Changing a nanobody against TehB, side chain by side chain

The target was the tellurite resistance protein TehB from Burkholderiales: MTCSPHPAAVTAAPSAWVQRFAHLLPPGAQVLDLACGSGRHARWLAAQGHAVTGVDRDAHALAALPPEVDTLVADLENAPWPLPDRHFDAVVVTNYLWRPLWPQVLASIRPGGVLLYETFAQGNAAYGKPSRPDFLLAPGELLQVCAGWTVVAYEHGLLRQPERVVQRVAAIAPGLTASPPVALSA

The starting nanobody, numbered sequentially along its chain, was: QVQLVESGGGLVQAGDSLRLSCAASGRTFSLRAVAWFRQAPGKEREFVAAITWNHGFTYYADSVRGRFTISKDNAKNTVNLRMNSLKSEDTAIYYCAAPRQPLYYGRYKPSEFDYWGQGTQVTVSS

Predicted complex (target, then binder):
Amino acid sequence: MTCSPHPAAVTAAPSAWVQRFAHLLPPGAQVLDLACGSGRHARWLAAQGHAVTGVDRDAHALAALPPEVDTLVADLENAPWPLPDRHFDAVVVTNYLWRPLWPQVLASIRPGGVLLYETFAQGNAAYGKPSRPDFLLAPGELLQVCAGWTVVAYEHGLLRQPERVVQRVAAIAPGLTASPPVALSA
Amino acid sequence: QVQLVESGGGLVQAGDSLRLSCAASGRTFSLRAVAWFRQAPGKEREFVAAITWNHGFTYYADSVRGRFTISKDNAKNTVNLRMNSLKSEDTAIYYCAAPRQPLYYGRYKPSEFDYWGQGTQVTVSS
Repeated sequence: MTCSPHPAAVTAAPSAWVQRFAHLLPPGAQVLDLACGSGRHARWLAAQGHAVTGVDRDAHALAALPPEVDTLVADLENAPWPLPDRHFDAVVVTNYLWRPLWPQVLASIRPGGVLLYETFAQGNAAYGKPSRPDFLLAPGELLQVCAGWTVVAYEHGLLRQPERVVQRVAAIAPGLTASPPVALSA
Repeated sequence: QVQLVESGGGLVQAGDSLRLSCAASGRTFSLRAVAWFRQAPGKEREFVAAITWNHGFTYYADSVRGRFTISKDNAKNTVNLRMNSLKSEDTAIYYCAAPRQPLYYGRYKPSEFDYWGQGTQVTVSS
């Protein structure tokens, strides 16, 4: 076992939102960490035993991920969707917003699968970047995107440390005919 | 340290099928992907197909899509290329290769691959 600190091994902690709702994933879930950067979620979810794929345009960030995480370098904005005909038990998207991808993201989630999405939202310009409306979720936007899904939780508001305005959702894709109630906490 | 060895090449007629195998050995747990390239006489090596090592996502050059299938046999640590409806244009030396770096979607240059087999000849007669 190697536990030495490296620049490549020092990454941000996973989002509190992802941690709070990871219990929605079945054991050994197939998970996509989309626009994953250095893979703080991919690493954390892989350590939980999930089969994680990380996609990002930054090859250097992906190279630092452990080998058990499948990685794919892709331009999500100017090239075709890199995972056609693949479906996941969950998709995680944080700090990333490219609205033309929404159909592909939603279609890639299996019936009963989970979307965990968190990114900057209207109000953030008062606290920092991103500040342009193009990069900020409008109020209620993730609820509209998830129309027909079971929304387990939704928030739009100010987080501190650091101060930022985010919108975030935990939602379950339709298509299961009978489901037990979803636990709101682990 | 990964070693790759191809097998299964040969002479076939147009329209036939052929199956190539790439046996991986050594530190195979560190593999990220395996790809097939081919090199026809007088041409540069060109991408044929790729598969990601852990979860098996597949990618194909347009020239082979629908005719070739890449797959992985986890028990044998082999990557197979099933080539159907072969054409004379498929005549080439076929190489399997693996990168040390993450696989790029849509950009499959030989320079991005670090481990190479010695190649196996496929000849398709008309």

Every structure and binding outcome described here was computed rather than measured.

The first candidate was F57V+Y104D. In the starting binder, our initial template, Phe57 of CDR2 rested against the target's Thr53, Leu83, Arg86 and Phe88, and Tyr104 of CDR3 against its Ala59 and Val73. Versus the template, this variant was probably a far weaker binder. It could not be placed reliably on the target. Shrinking a hydrophobic side chain and putting a charge beside nonpolar residues could each have been costly.

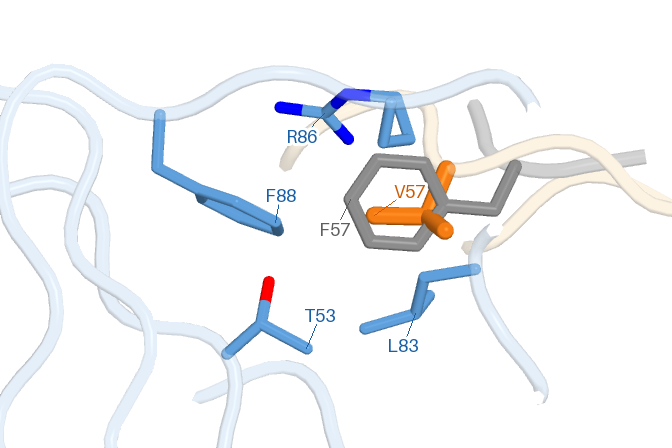
F57V beside the target's Thr53, Leu83, Arg86 and Phe88, with the old side chain gray, the new one orange and target residues blue. Dashes in these pictures mark polar contacts in a single prediction; the description keeps to bonds found in a majority of the models.

Next came R32G+Y104T. Arg32, in CDR1, lay against the target's Ala63 and hydrogen-bonded to its backbone and to Thr71, while Tyr104 covered Ala59 and Val73. The pair was classed as strongly affinity-reducing in the prediction. No trustworthy complex emerged. Glycine cannot replace arginine's side-chain bonds, and threonine may have been too polar for the target's Val73.

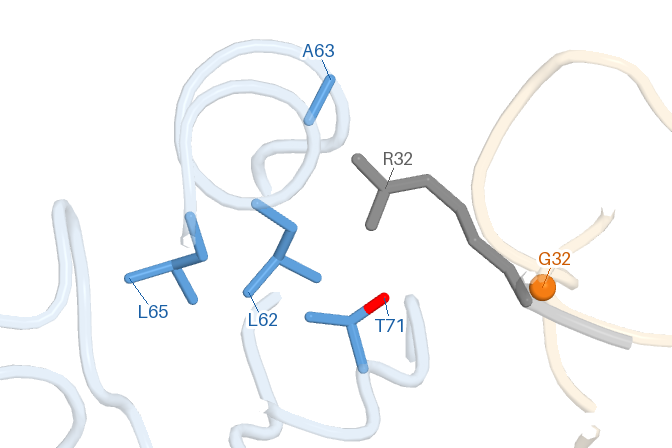
R32G near the target's Leu62, Ala63, Leu65 and Thr71.

P102F+Y104F altered CDR3, where Pro102 nestled among the target's Leu62, Ala63, Thr71 and Val73, close to Tyr104's patch. Predicted binding was greatly diminished, and the binder's position was uncertain. Since Y104F removed only a hydroxyl, the bulky replacement for proline was the likelier cause, though it was not tested alone.

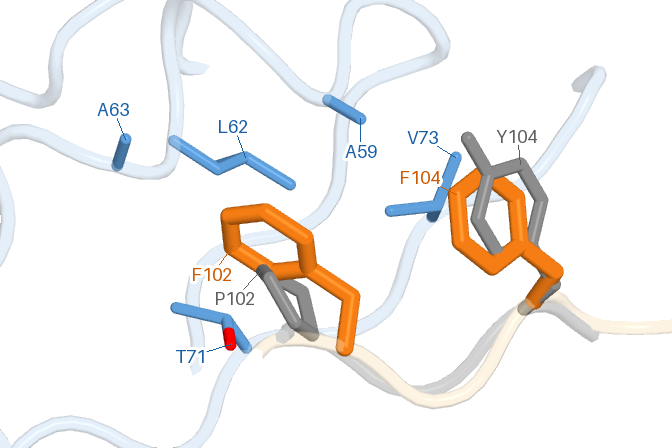
P102F+Y104F with the target's Ala59, Leu62, Ala63, Thr71 and Val73.

R32Q+L103T replaced Arg32, the partner of the target's Ala63 and Thr71, along with Leu103, which touched the target's Leu72 and made a backbone-to-backbone hydrogen bond with its Val73. With these changes, predicted affinity fell steeply. No dependable arrangement was found. Glutamine is shorter than arginine and uncharged, and threonine offers less nonpolar surface than leucine, so either could have mattered.

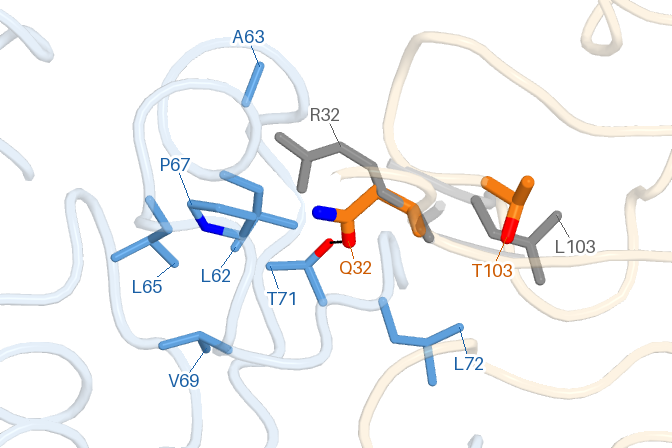
R32Q+L103T near the target's Ala63, Thr71 and Leu72.

L103W changed only that leucine, with its contacts to the target's Leu72 and Val73. The change sharply decreased the binder's expected affinity. The model offered no credible complex. Tryptophan is hydrophobic too, so size or shape was probably the problem where the two backbones ran so close.

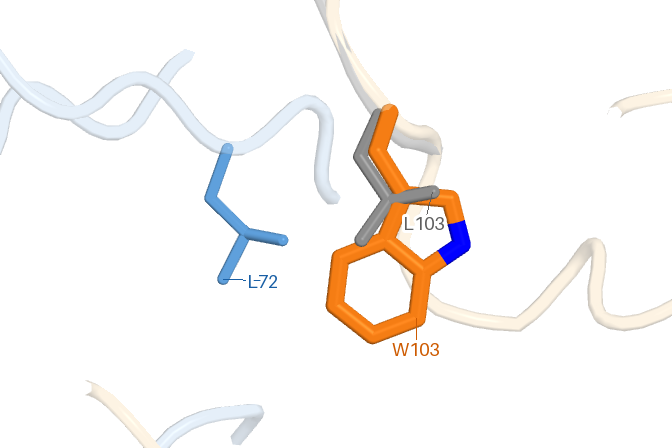
L103W next to the target's Leu72.

In Y59M+Y104V, the CDR2 residue was Tyr59, which leaned on the target's Leu72 and hydrogen-bonded to the backbone of its Pro82. Tyr104 still lay over Ala59 and Val73. With both changes in place, the target was predicted to be engaged far better, and this candidate became the template. Val104 kept only the Val73 contact, and Met59 merely grazed Leu72. The binder's Thr52 settled against the target's Asp70, but Gly56 lost its bond to the target's Arg86, and Phe57 left Thr53 and Phe88. These contacts did not explain the gain, although a compact valine may have fitted CDR3 better.

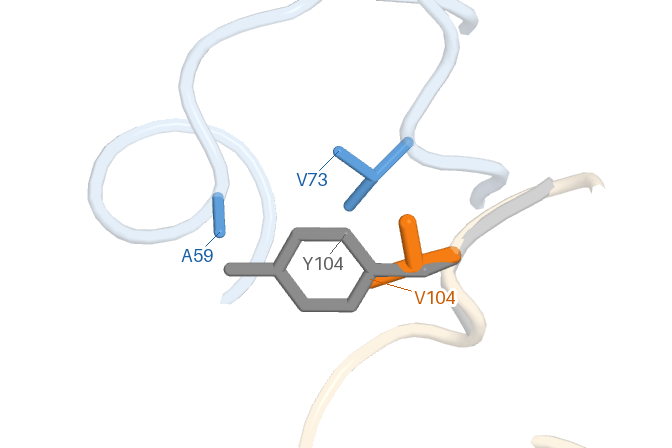
Y104V beside the target's Ala59 and Val73.

R32S+P102S followed. In the new template, Arg32 bonded to the backbone of the target's Ala63, and Pro102 touched its Leu62 and Ala63. This variant was probably a much weaker binder than the template. Its placement was unreliable. Serine would plausibly lack both arginine's reach and proline's rigid, nonpolar ring.

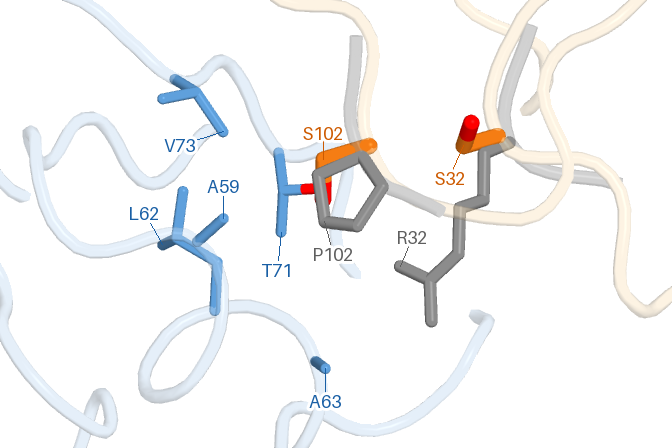
R32S+P102S near the target's Leu62, Ala63 and Thr71.

The next candidate was N54K+Y105V. The binder's Asn54 touched the target's Glu68 and Asp70, hydrogen-bonding to Asp70 and the Pro67 backbone. Tyr105 contacted the target's Leu72, Ala74 and Pro82 and paired backbones with Val73. The prediction classed the combination as roughly affinity-neutral, so it was not kept. Lys54 lay against Pro67 and Glu68 but retained only its backbone bond to Asp70. Val105 preserved the tyrosine's contacts, and Met59 moved onto Leu72. The ring at 105 seemed dispensable, though a gain and a loss might have cancelled.

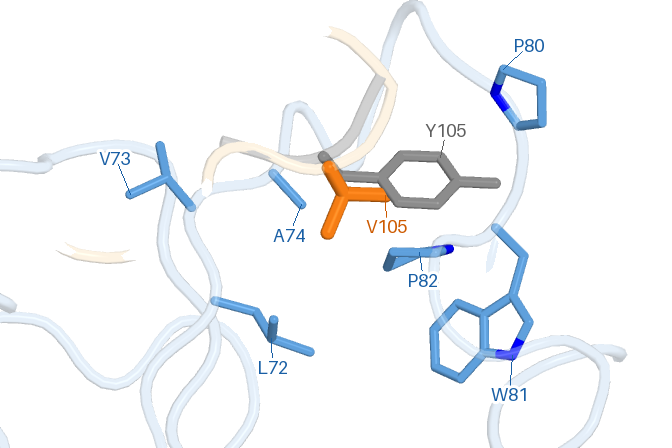
Y105V with the target's Leu72, Val73, Ala74 and Pro82.

M59Y+Y105V restored tyrosine where Met59 only brushed the target's Leu72, and again replaced Tyr105 over Leu72, Ala74 and Pro82. Modelled binding was enhanced, and this became the template. Tyr59 regained the Leu72 contact and the Pro82 bond, while Val105 kept its predecessor's partners. The binder's Arg32 bonded to the target's Thr71, and the His55 and Gly56 backbones to its Arg86, although His55 lost a bond to the Glu68 backbone. Tyrosine's hydroxyl, which methionine lacks, may have helped, but neither change was isolated.

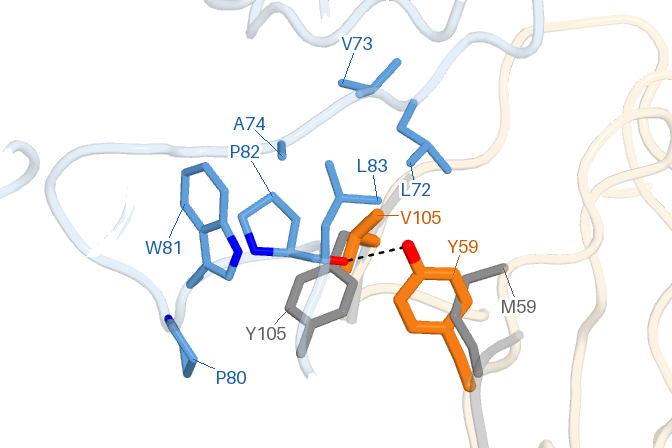
M59Y+Y105V beside the target's Leu72, Val73, Ala74 and Pro82.

N54D+P102G addressed Asn54, bonded to the target's Pro67 and Asp70, and Pro102, against its Leu62, Ala63 and Thr71. With this pair, computed affinity dropped a long way. No convincing complex formed. Aspartate would have faced the target's acidic Glu68 and Asp70, and glycine may have loosened CDR3.

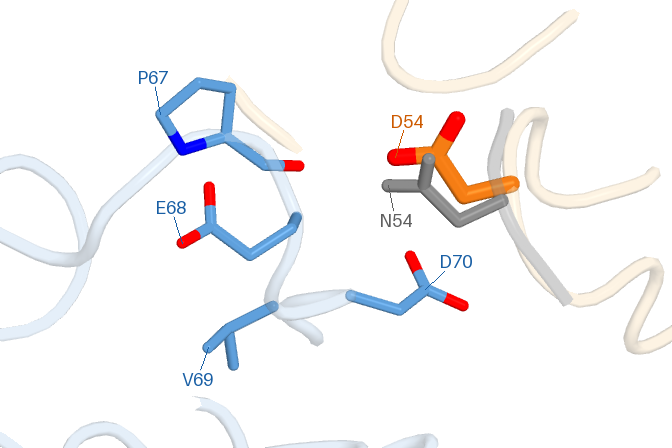
N54D near the target's Pro67, Glu68, Val69 and Asp70.

T52S+V105P changed Thr52, hydrogen-bonded to the target's Asp70, and Val105, which touched Leu72, Ala74 and Pro82 and shared a backbone bond with Val73. The changes greatly decreased the binder's predicted affinity. The binding geometry was left unresolved. Serine keeps a hydroxyl, whereas proline lacks an amide hydrogen and restricts the chain, making disrupted backbone pairing the more plausible explanation.

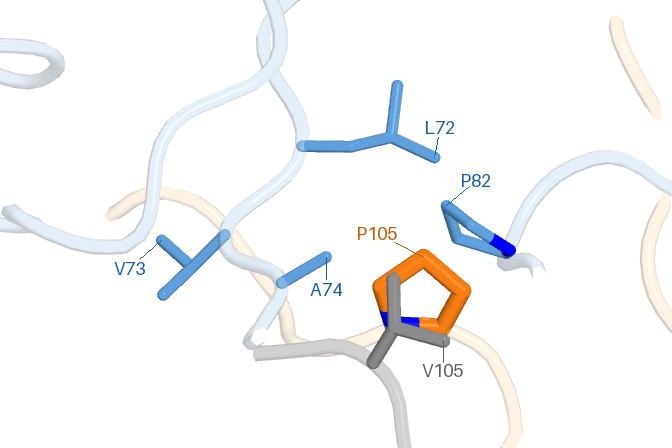
V105P with the target's Leu72, Val73, Ala74 and Pro82.

F57I was a single change to the binder's ring facing the target's Thr53, Leu83, Arg86 and Phe88. With it in place, the target was predicted to be engaged better, and it was carried into the template. Ile57 gave up Phe88, kept the other neighbors and reached Leu72. The binder's His55 also came against the target's Val52 and regained its Glu68 backbone bond. A branched side chain apparently let CDR2 sit more snugly. The shorter valine had only been tried alongside Y104D, so its own effect remained unknown.

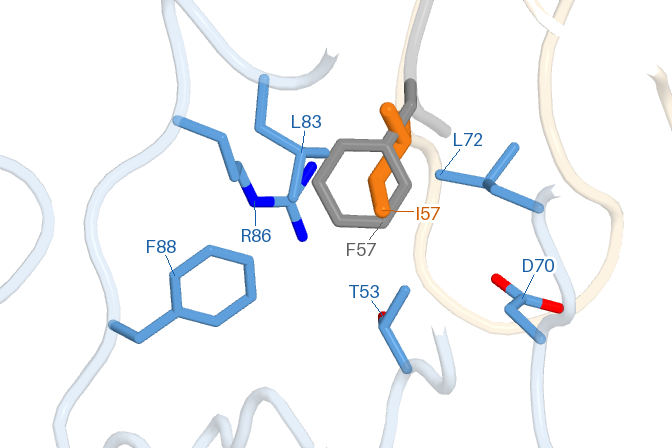
F57I among the target's Thr53, Leu72, Leu83, Arg86 and Phe88.

S30G+V104I involved Ser30, which scarcely reached the target's Pro67, and Val104, resting on its Val73. Versus the template, the variant was probably about as good a binder, and it was not adopted. Gly30 remained at the fringe and Ile104 still touched Val73, suggesting that the extra carbon fitted without finding anything new.

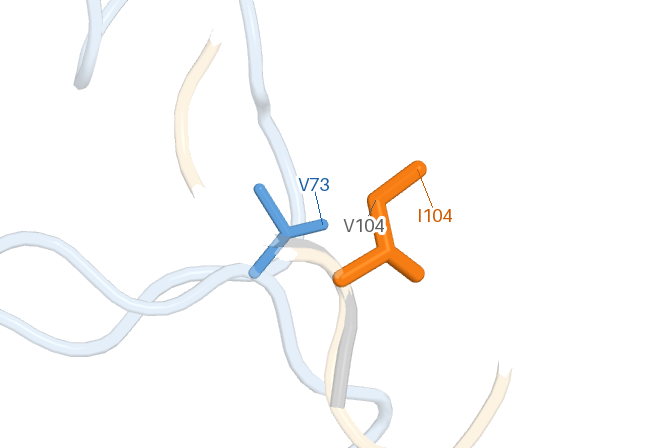
V104I beside the target's Val73.

N54G+P102G removed the side chains of Asn54, by the target's Pro67, Glu68 and Asp70, and Pro102, by its Leu62, Ala63 and Thr71. The prediction marked this as affinity-reducing. Gly54 kept just the backbone bond to Asp70, and Gly102 only skimmed Thr71 and Val73. The binder's Arg32 found the target's Leu65 backbone and Gln101 its Ala63, but His55 lost side-on contact with Val52, and Ile57 and Tyr59 slipped off Leu72. That a complex persisted hinted that aspartate had added to the damage in N54D+P102G.

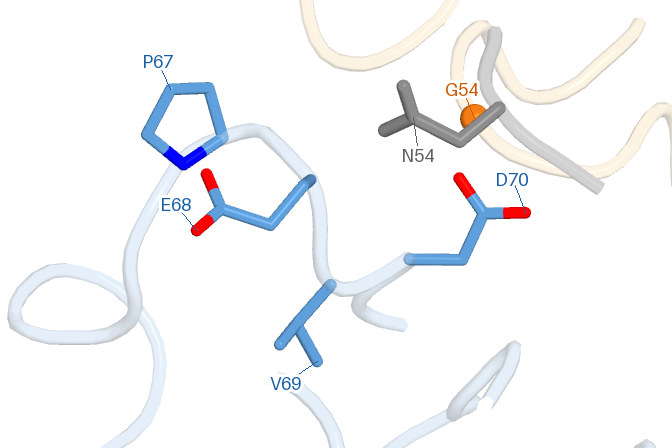
N54G near the target's Pro67, Glu68, Val69 and Asp70.

In H55R+L103F, the binder's His55 had touched the target's Ala51, Val52 and Asp70, with hydrogen bonds to Val52, Glu68, Asp70 and Arg86. Leu103 had lain against Leu72 and bonded to Val73. Predicted binding was severely diminished. Arg55 lost Val52 but kept the other partners, and Phe103 retained only the backbone bond. The binder's Ile57 and Tyr59 also left Leu72, and Thr52 eased away from Asp70. The larger side chains may have pried the surfaces apart, echoing L103W.

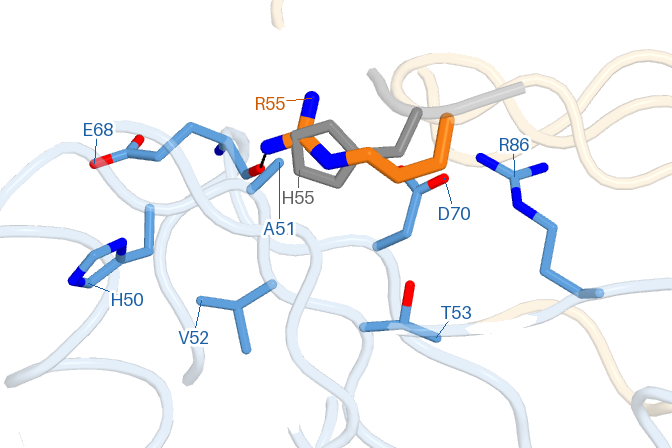
H55R with the target's Ala51, Val52, Glu68, Asp70 and Arg86.

T52R+P102R replaced Thr52, which touched and bonded to the target's Asp70, and Pro102, against its Leu62, Ala63 and Thr71. With these changes, expected affinity fell heavily. The binder could not be positioned with confidence. Arginine might complement Asp70 in charge, but both sites probably lacked room for it.

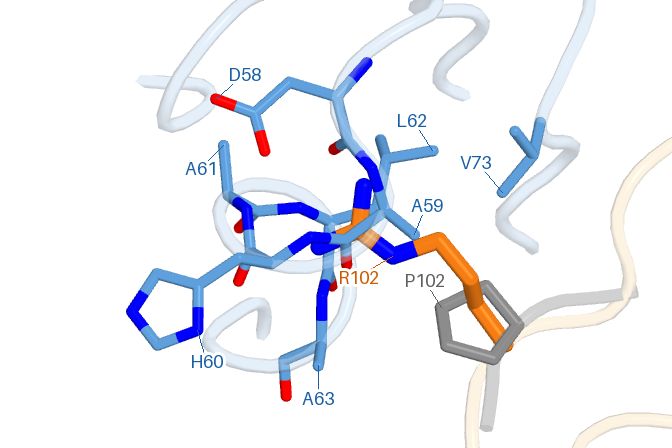
P102R laid onto the template's pose, near the target's Ala59, Leu62, Ala63 and Val73.

The best design was F57I+Y104V+Y105V, with a confidently modelled interface and far better predicted binding than the start: QVQLVESGGGLVQAGDSLRLSCAASGRTFSLRAVAWFRQAPGKEREFVAAITWNHGITYYADSVRGRFTISKDNAKNTVNLRMNSLKSEDTAIYYCAAPRQPLVVGRYKPSEFDYWGQGTQVTVSS

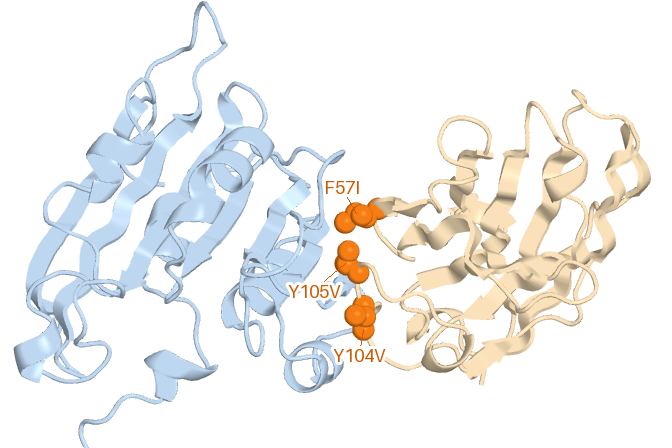
The final complex, with the target pale blue, the binder pale orange and side chains differing from the start as orange spheres.

The predictions favored a binder that followed the target's strand from Asp70 to Val73 closely. In CDR3, that meant backbone bonds from positions 103 and 105 to Val73, with Pro102 and Leu103 retained, valine or isoleucine at 104 and valine at 105. In CDR2, they favored compact polar Thr52, Asn54 and His55 around the target's Asp70, Gly56 by its Arg86, and Ile57 and Tyr59 against its Leu72, with the tyrosine bonding to Pro82. In CDR1, every candidate lacking Arg32, the partner of the target's Ala63, fared badly.

They argued against aromatic rings at 103, replacing Pro102, proline at 105, acidic residues at 54 or 104, and arginine at 52 or 55. Most of these warnings came from paired changes, so the firmest predicted lessons were the isolated ones: isoleucine over phenylalanine at 57, and leucine over tryptophan at 103.